# Fitting a minibinder to a tail assembly chaperone

A surface that mixes nonpolar side chains with acidic and basic ones poses a chemical problem: a binder must cover the oily patches without stranding the charges beside them. Such a site, largely helical, was the target here, on a tail assembly chaperone from Terriglobia. All structures and binding outcomes below were computed, and none came from an assay.

Target sequence: MAKEWKSNTVVPSAAWPGVEFVITRMSFGRRLELMRLIRDLAARAEFLEAGESGKDRMDASLLGAEIDRLYVEWGVEVDSMNRFDANPATAKGLIDLGPEDLFREALAAVKAESGLNEAEKKN

Starting binder, 89 residues: MKFFSKKFVKFLLDKQHKLIRILKKEILKAEENGEEDESIELEVLFHTLFELRRSFKEALSSPNPDPDELRDYVRRILKAIRRVKRRLS

This is the structural model for those sequences.
């Protein structure tokens, strides 16, 4: 039985039968690029979260949502969401129009693929 | 399950927050000094700890928290904290 490496992996949705995600497989270099892309947002979110104002905590939450959007937009291929209503299946369509539980599944799938090497990863 | 202690959870989340801020400063310093390998290694630690903290908070906020899942996050977070401290010392 030989191992295969493909540039993408298909992950079926558990919550939405018949929906599948096409997720870009993660090389070390691609993971590094993603980490650098979100680094400044992540640092700002942590700084604002430590603030004592409700506005700062709300702003931190919005930055967290922006990071999640970037994960999905970056990691889900354009035609991976071929079951979405009214629009071609795209990461943007999922982000803008998709049900939240489907978005969260896509996010989890991207994060799982981003940690395929032995470096620390999100499960 | 000991992982539901409010004091322990707060300690863990606060410790992660503090180390994430320190890691950001160390990454910028390494980049400024042209220390590419150091900056990459610190970047991985930063991202790991940041995402573990976020995932742990999400798991804690679930309507039906899974104790096995929470225990796994705590184990991974403590491991990440030890790696960060070793690297920074």
């Amino acid at each position: 039985m030989a191992k295969e490496w493909k540039s993408n992996t298909v992950v079926p949705s558990a919550a939405w039968p018949g929906v599948e995600f096409v997720i870009t497989r993660m090389s070390f270099g691609r993971r590094l690029e993603l980490m650098r892309l979100i680094r400044d947002l992540a640092a700002r979110a942590e700084f604002l979260e430590a603030g004592e104002s409700g506005k700062d905590r709300m702003d931190a939450s919005l930055l967290g949502a922006e990071i999640d959007r970037l994960y999905v937009e970056w990691g889900v291929e354009v035609d991976s969401m071929n079951r979405f209503d009214a629009n071609p299946a795209t990461a943007k369509g999922l982000i803008d129009l998709g049900p939240e539980d489907l978005f969260r599944e896509a996010l989890a799938a991207v994060k799982a693929e981003s940690g395929l090497n032995e470096a620390e990863k999100k499960n | 399950m000991k992982f539901f202690s409010k004091k322990f959870v707060k300690f863990l989340l606060d410790k992660q927050h503090k180390l994430i801020r320190i890691l950001k400063k160390e990454i910028l310093k390494a980049e400024e000094n042209g220390e590419e390998d150091e900056s990459i290694e610190l970047e991985v630690l930063f991202h790991t700890l940041f995402e573990l903290r976020r995932s742990f908070k999400e798991a804690l906020s679930s309507p039906n928290p899974d104790p096995d899942e929470l225990r796994d996050y705590v184990r991974r977070i403590l491991k990440a904290i030890r790696r960060v401290k070793r690297r920074l010392s």

Each variant was built on the incumbent, the best design up to that point, and compared with it.

## The binder's second helix

What p.Phe46Tyr, p.Arg53Tyr and p.Arg54Lys produced was far weaker predicted binding. Binder Phe46 had rested on target Arg39, Ala42 and Ala43, while binder Arg53 had paired with target Glu46 and Glu49, and binder Arg54 with target Asp68. The variant could not be placed reliably. Losing the positive charge at 53 may have contributed.

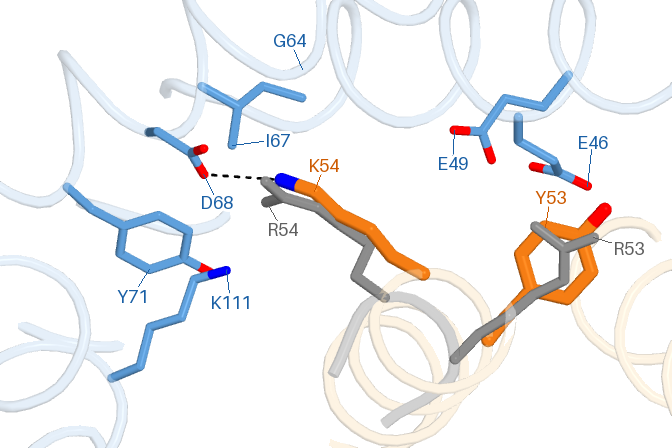
Binder p.Arg54Lys and p.Arg53Tyr near target Glu46, Glu49 and Asp68, with old side chains gray, new ones orange and target residues blue. Here and below, any dashes link polar atoms that lie close in one sampled model; the discussion ignores those that don't recur across predictions.

The outcome of p.Phe50Asp with p.Arg54Val was a greatly destabilized modelled complex. Binder Phe50 had lain against target Ala42, Glu46 and Ile67. No dependable pose emerged, plausibly because aspartate brought charge to a partly oily patch and valine could not pair with target Asp68.

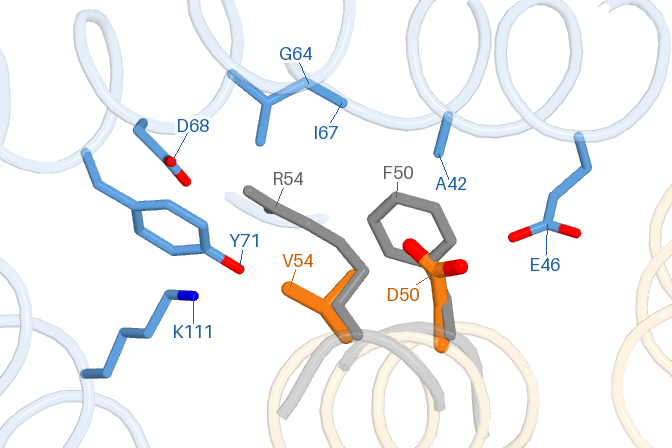
Binder p.Arg54Val and p.Phe50Asp, overlaid on the earlier pose, near target Ala42, Ile67 and Asp68.

Once p.Ser39Asn, p.Glu43Asp and p.Arg54Glu were made, the predicted interaction was severely undermined. Binder Ser39 had only grazed target Arg36, but binder Glu43 had packed along target Met35 and Arg36 and paired with Arg39. Placement became uncertain; glutamate at 54 might have repelled target Asp68.

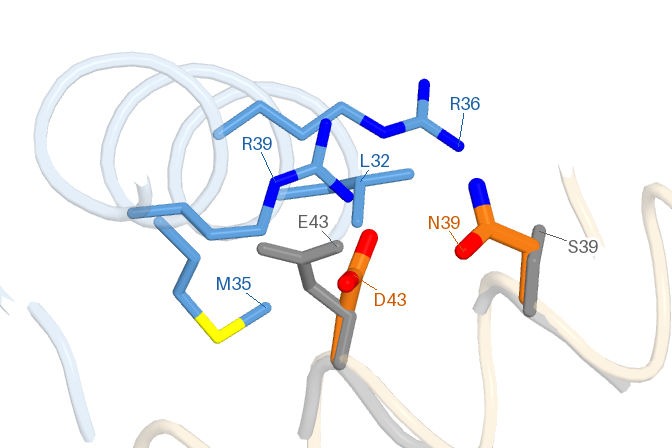
Binder p.Glu43Asp and p.Ser39Asn, overlaid on the earlier pose, near target Met35, Arg36 and Arg39.

## The first helix and the middle of the interface

Together, p.His17Arg and p.Ile27Val produced tighter predicted binding. On the binder's first helix, Arg17 kept the contact with target Ala50 but gave up histidine's hydrogen bond and packing with Glu46. Binder Val27 still touched target Arg39, while binder Ile20 left target Glu46. These contacts did not explain the gain. Both replacements entered the incumbent.

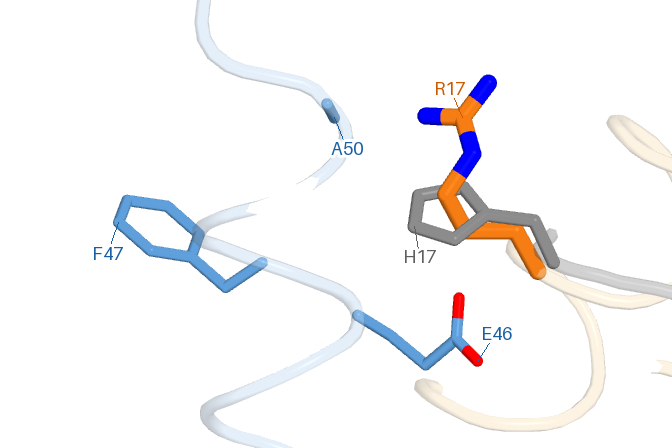
Binder p.His17Arg near target Glu46, Phe47 and Ala50.

The outcome of p.Glu41Asp with p.His47Tyr was a much less stable predicted complex. Binder position 41 had no steady contact either way. Binder His47 had touched target Met35 and Leu116 and hydrogen-bonded to Tyr71; tyrosine added packing on Ile38 and Ala119 but bonded to Ser114 instead. Binder Glu51 also lost its salt bridge to target Lys111, and binder Lys24 and Ile40 lost some packing. The larger ring may have disturbed its polar surroundings.

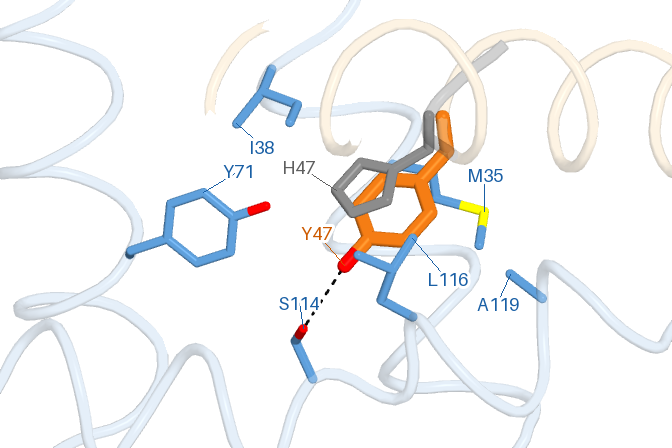
Binder p.His47Tyr near target Met35, Tyr71 and Ser114.

## Around target Tyr71 and Lys111

With p.Ser39Asp, p.Glu51Gln and p.Arg53Gln in place, the computed interaction was badly weakened. Binder Ser39 had been marginal, but binder Glu51 had hydrogen-bonded to target Tyr71 and paired with Lys111. The model found no trustworthy arrangement. Glutamine can hydrogen-bond, but at neither 51 nor 53 could it preserve a salt bridge.

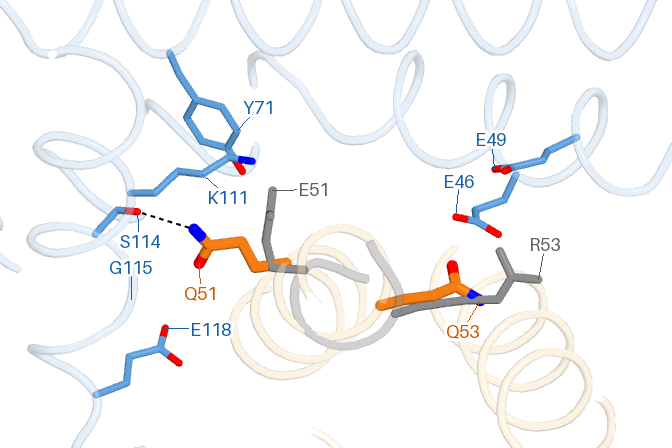
Binder p.Glu51Gln and p.Arg53Gln near target Glu46, Glu49, Tyr71 and Lys111.

What p.Glu51Gln, p.Leu52Val and p.Arg76Tyr produced was much weaker expected binding. Binder Leu52 had packed on target Glu118, and Arg76, on the binder's third helix, had paired with that acid while lying close to target Lys121. The pose was unresolved, perhaps because both 51 and 76 had been neutralized.

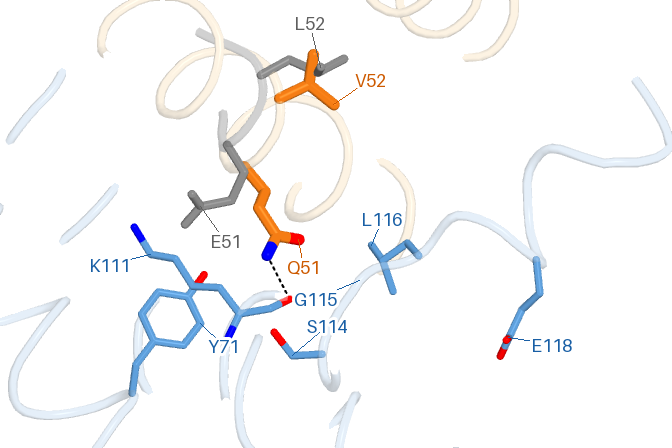
Binder p.Glu51Gln and p.Leu52Val near target Tyr71, Lys111 and Glu118.

For p.Phe50Asn, p.Arg54Tyr and p.Tyr73Lys, the outcome was a sharply destabilized modelled complex. Binder Tyr73 had only brushed target Glu118, so the likelier losses were the ring over target Ile67 and the charge facing Asp68. Without a reliable pose, the new contacts remained unknown.

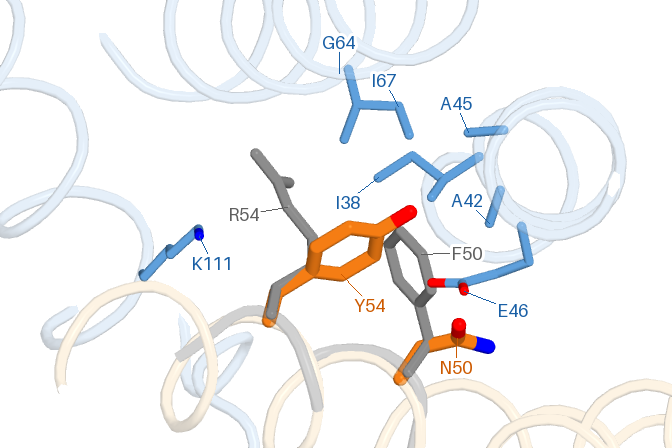
Binder p.Arg54Tyr and p.Phe50Asn, overlaid on the earlier pose, near target Ala42, Gly64 and Ile67.

Once p.Thr48Arg and p.Arg54Gln were made, the predicted interaction deteriorated greatly. Binder Thr48 had held no steady contact in the incumbent, and the variant could not be positioned with confidence. Either the added bulk at 48 or the missing salt bridge to target Asp68 could have been responsible.

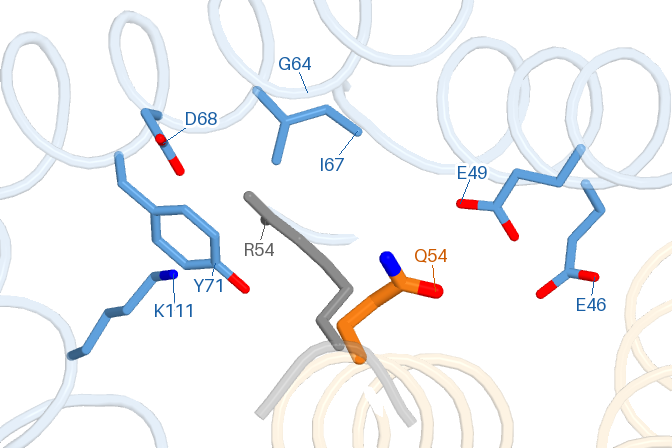
Binder p.Arg54Gln near target Gly64, Asp68 and Lys111.

Combining p.Arg17Asp, p.Arg21Ser and p.Glu51Asp produced far weaker predicted binding. Binder Arg17 had packed on target Ala50, which binder Arg21 scarcely reached. No clear binding mode remained. Aspartate at 51 kept the charge but may have been too short for target Tyr71 and Lys111.

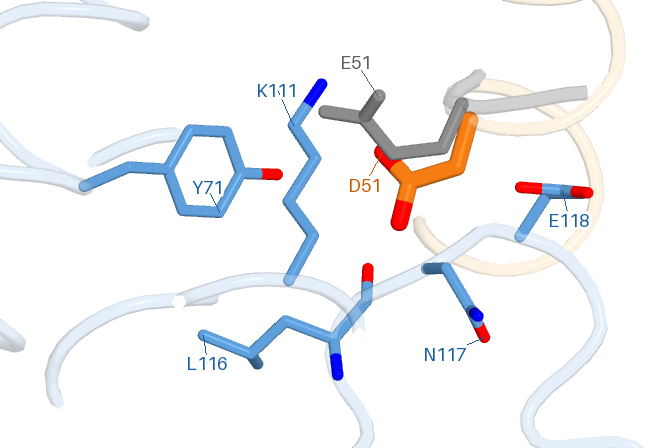
Binder p.Glu51Asp, overlaid on the earlier pose, near target Tyr71 and Lys111.

The outcome of p.His47Val with p.Thr48Asn was a large loss of computed complex stability. Binder Val47 still packed on target Met35 and Leu116 and added Ile38, while binder Asn48 only skimmed target Gly115 and Leu116. Like tyrosine, valine lacked histidine's hydrogen bond to target Tyr71, suggesting that extra packing could not replace it.

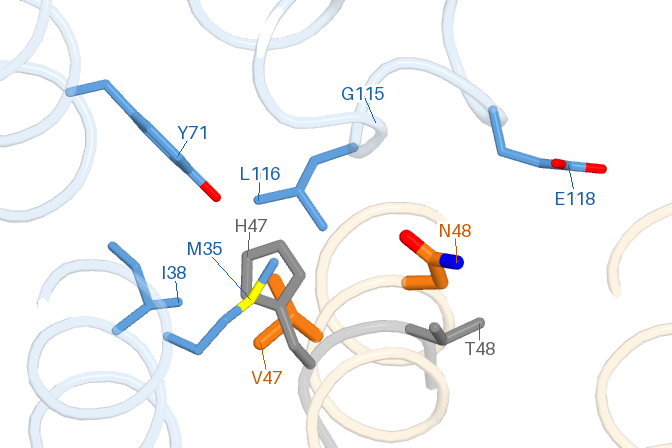
Binder p.His47Val and p.Thr48Asn near target Met35, Ile38, Tyr71 and Leu116.

## Along target Arg36 and Arg39

Once p.Ile40Asp, p.Glu43Thr and p.Phe50Trp were made, the predicted interaction was strengthened. Binder Asp40 gave up isoleucine's contact with target Phe28, stayed on Leu32 and gained a salt bridge to Arg36. Binder Thr43 left target Leu32, retained Met35 and Arg36, and exchanged the salt bridge to Arg39 for a hydrogen bond. Binder Trp50 kept target Ala42 and Ile67 and reached Ile38 in place of Glu46.

Elsewhere, binder Arg21 gained a salt bridge to target Glu46, binder His47 shifted from target Leu116 to Ile38, and binder Arg17 and Lys24 lost packing on target Ala50 and Arg39, respectively. Better charge pairing and fuller nonpolar cover may both have helped, though no replacement was tested alone. All three entered the incumbent.

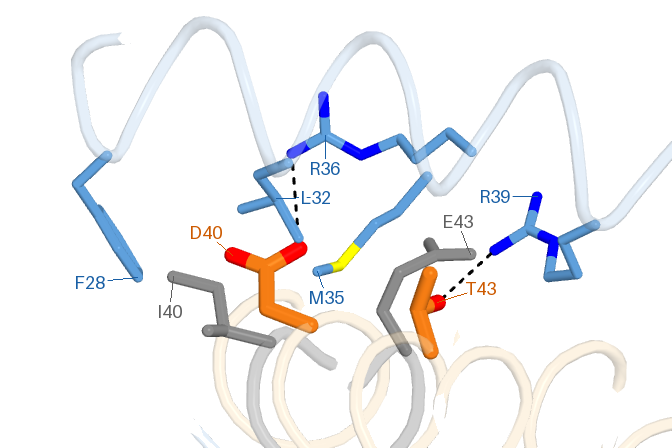
Binder p.Glu43Thr and p.Ile40Asp near target Leu32, Met35, Arg36 and Arg39.

What p.Ser39Phe and p.Phe46His produced was much weaker modelled binding. Binder Ser39 had lightly touched target Arg39, and binder Phe46 had covered target Arg39 and Ala42. The pose became doubtful. A more polar ring at 46 may have suited that surface poorly, or phenylalanine at 39 may have crowded it.

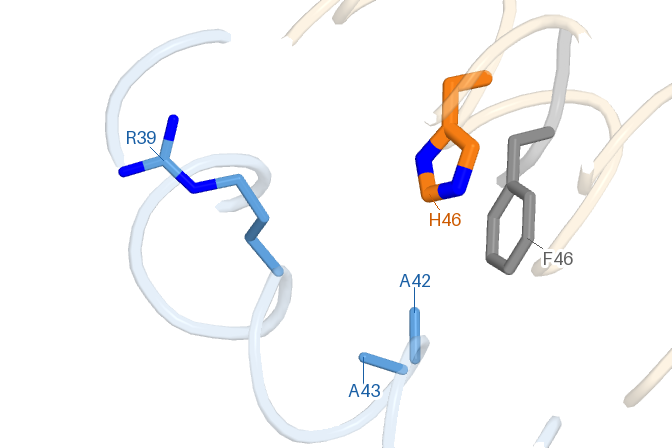
Binder p.Phe46His near target Arg39, Ala42 and Ala43.

## The flanks of the site

The outcome of p.Arg54Glu, p.Asp72Ser and p.Lys79Ala was a far less stable predicted complex, with no credible pose. Binder Asp72 had made no steady contact, and binder Lys79 had merely grazed target Glu120, Lys122 and Asn123. Binder Arg54, however, had been hydrogen-bonding to the backbone of target Gly64 as well as pairing with Asp68, making its charge reversal the likeliest cause.

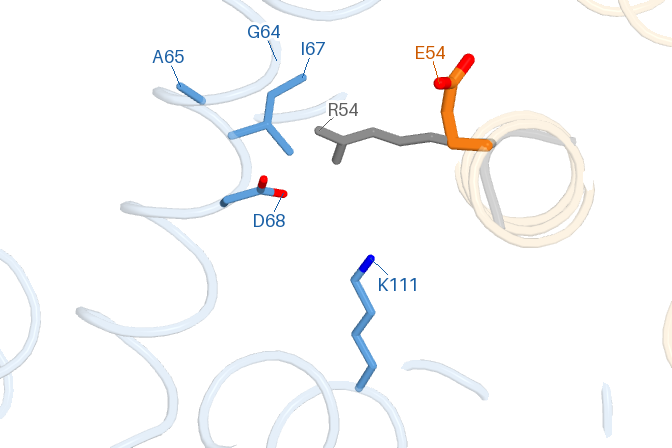
Binder p.Arg54Glu, overlaid on the earlier pose, near target Gly64, Asp68 and Lys111.

After p.Arg21Ala, p.Glu31Tyr and p.Arg54Lys, the expected interaction was greatly undermined. Binder Arg21 and Glu31 had formed salt bridges with target Glu46 and Arg39, respectively, which neither new residue could supply. Lysine kept the charge at 54 but lacked arginine's broad hydrogen-bonding group. The variant's placement was unreliable, and these effects could not be separated.

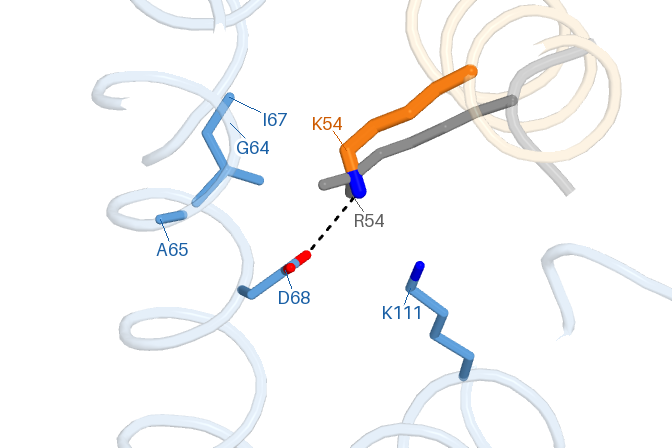
Binder p.Arg54Lys near target Gly64, Asp68 and Lys111.

The replacements p.Thr43Gln, p.Phe46Arg and p.Arg76His produced far weaker predicted binding and no settled pose. Binder Thr43 had hydrogen-bonded to target Arg39, and binder Arg76 had paired with target Glu120. Arginine at 46 would have put a positive charge where the ring had covered target Arg39, possibly causing repulsion.

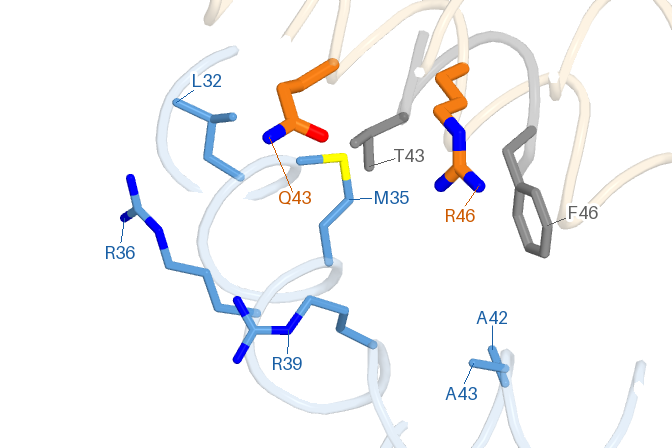
Binder p.Thr43Gln and p.Phe46Arg near target Met35, Arg39 and Ala42.

For p.Arg54Tyr with p.Lys79Glu, the outcome was a strongly destabilized computed complex of uncertain geometry. Tyrosine could not reproduce binder Arg54's salt bridge to target Asp68. Glutamate at the previously peripheral binder position 79 might also have been unwelcome near target Glu120.

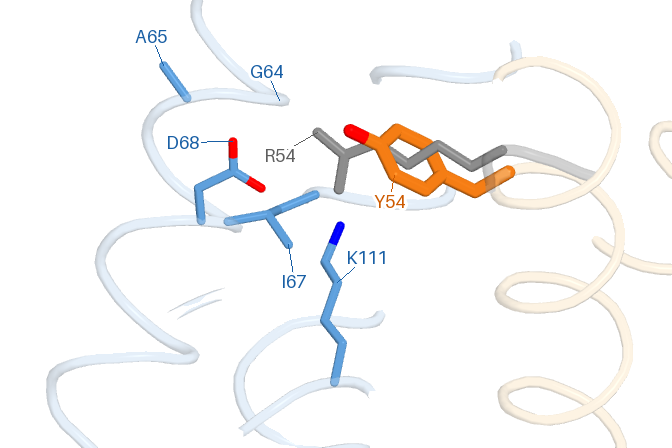
Binder p.Arg54Tyr near target Gly64, Ile67 and Asp68.

Once p.Glu31Trp, p.Asp40Pro and p.Leu52His were made, the predicted interaction was severely weakened. Binder Glu31 and Asp40 had paired with target Arg39 and Arg36, and binder Leu52 had rested on target Glu120. No convincing pose was found. Both acids were gone, and proline may also have distorted the binder's second helix.

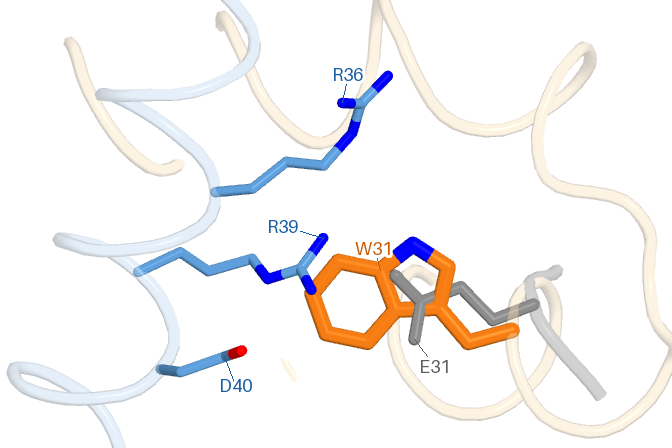
Binder p.Glu31Trp, overlaid on the earlier pose, near target Arg36, Arg39 and Asp40.

## What the site asked of a binder

The best design carried p.His17Arg, p.Ile27Val, p.Ile40Asp, p.Glu43Thr and p.Phe50Trp. Its predicted binding was far better than the starting design's, and its interface was modelled with confidence.

Final sequence: MKFFSKKFVKFLLDKQRKLIRILKKEVLKAEENGEEDESDELTVLFHTLWELRRSFKEALSSPNPDPDELRDYVRRILKAIRRVKRRLS

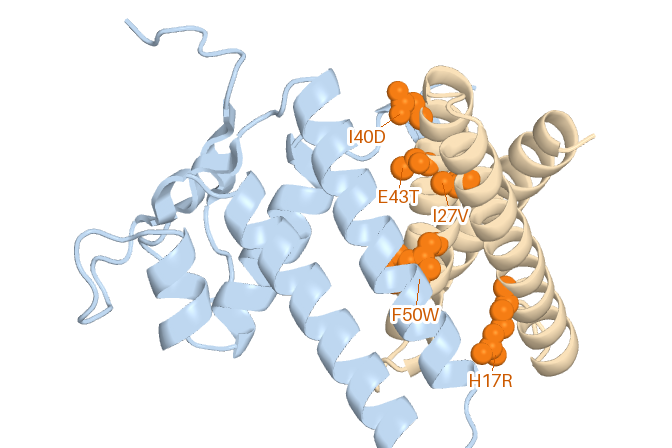
The final complex, with the target pale blue, the binder pale orange and side chains that differ from the start as orange spheres.

The predictions favored a nonpolar center on the binder's second helix: Val44 on target Met35, Phe46 on target Arg39 and Ala42, and a large aromatic, Trp50, over target Ile38, Ala42 and Ile67. Binder His47 combined packing with a hydrogen bond to target Tyr71, and the small, polar binder Thr43 bonded to target Arg39.

Around that center they favored matched charges. The binder's acids Glu31, Asp40 and Glu51 faced target Arg39, Arg36 and Lys111, respectively. Its Arg17 and Arg21 both paired with target Glu46 in the final model, Arg54 with target Asp68, and Arg76 with target Glu120.

Since replacements always came in groups, the cautions were inferences. The predictions argued against replacing binder Arg54, even with lysine, shortening or neutralizing Glu51, putting small polar residues at 50 or more polar ones at 46, and trading the hydrogen bond of His47 for extra packing.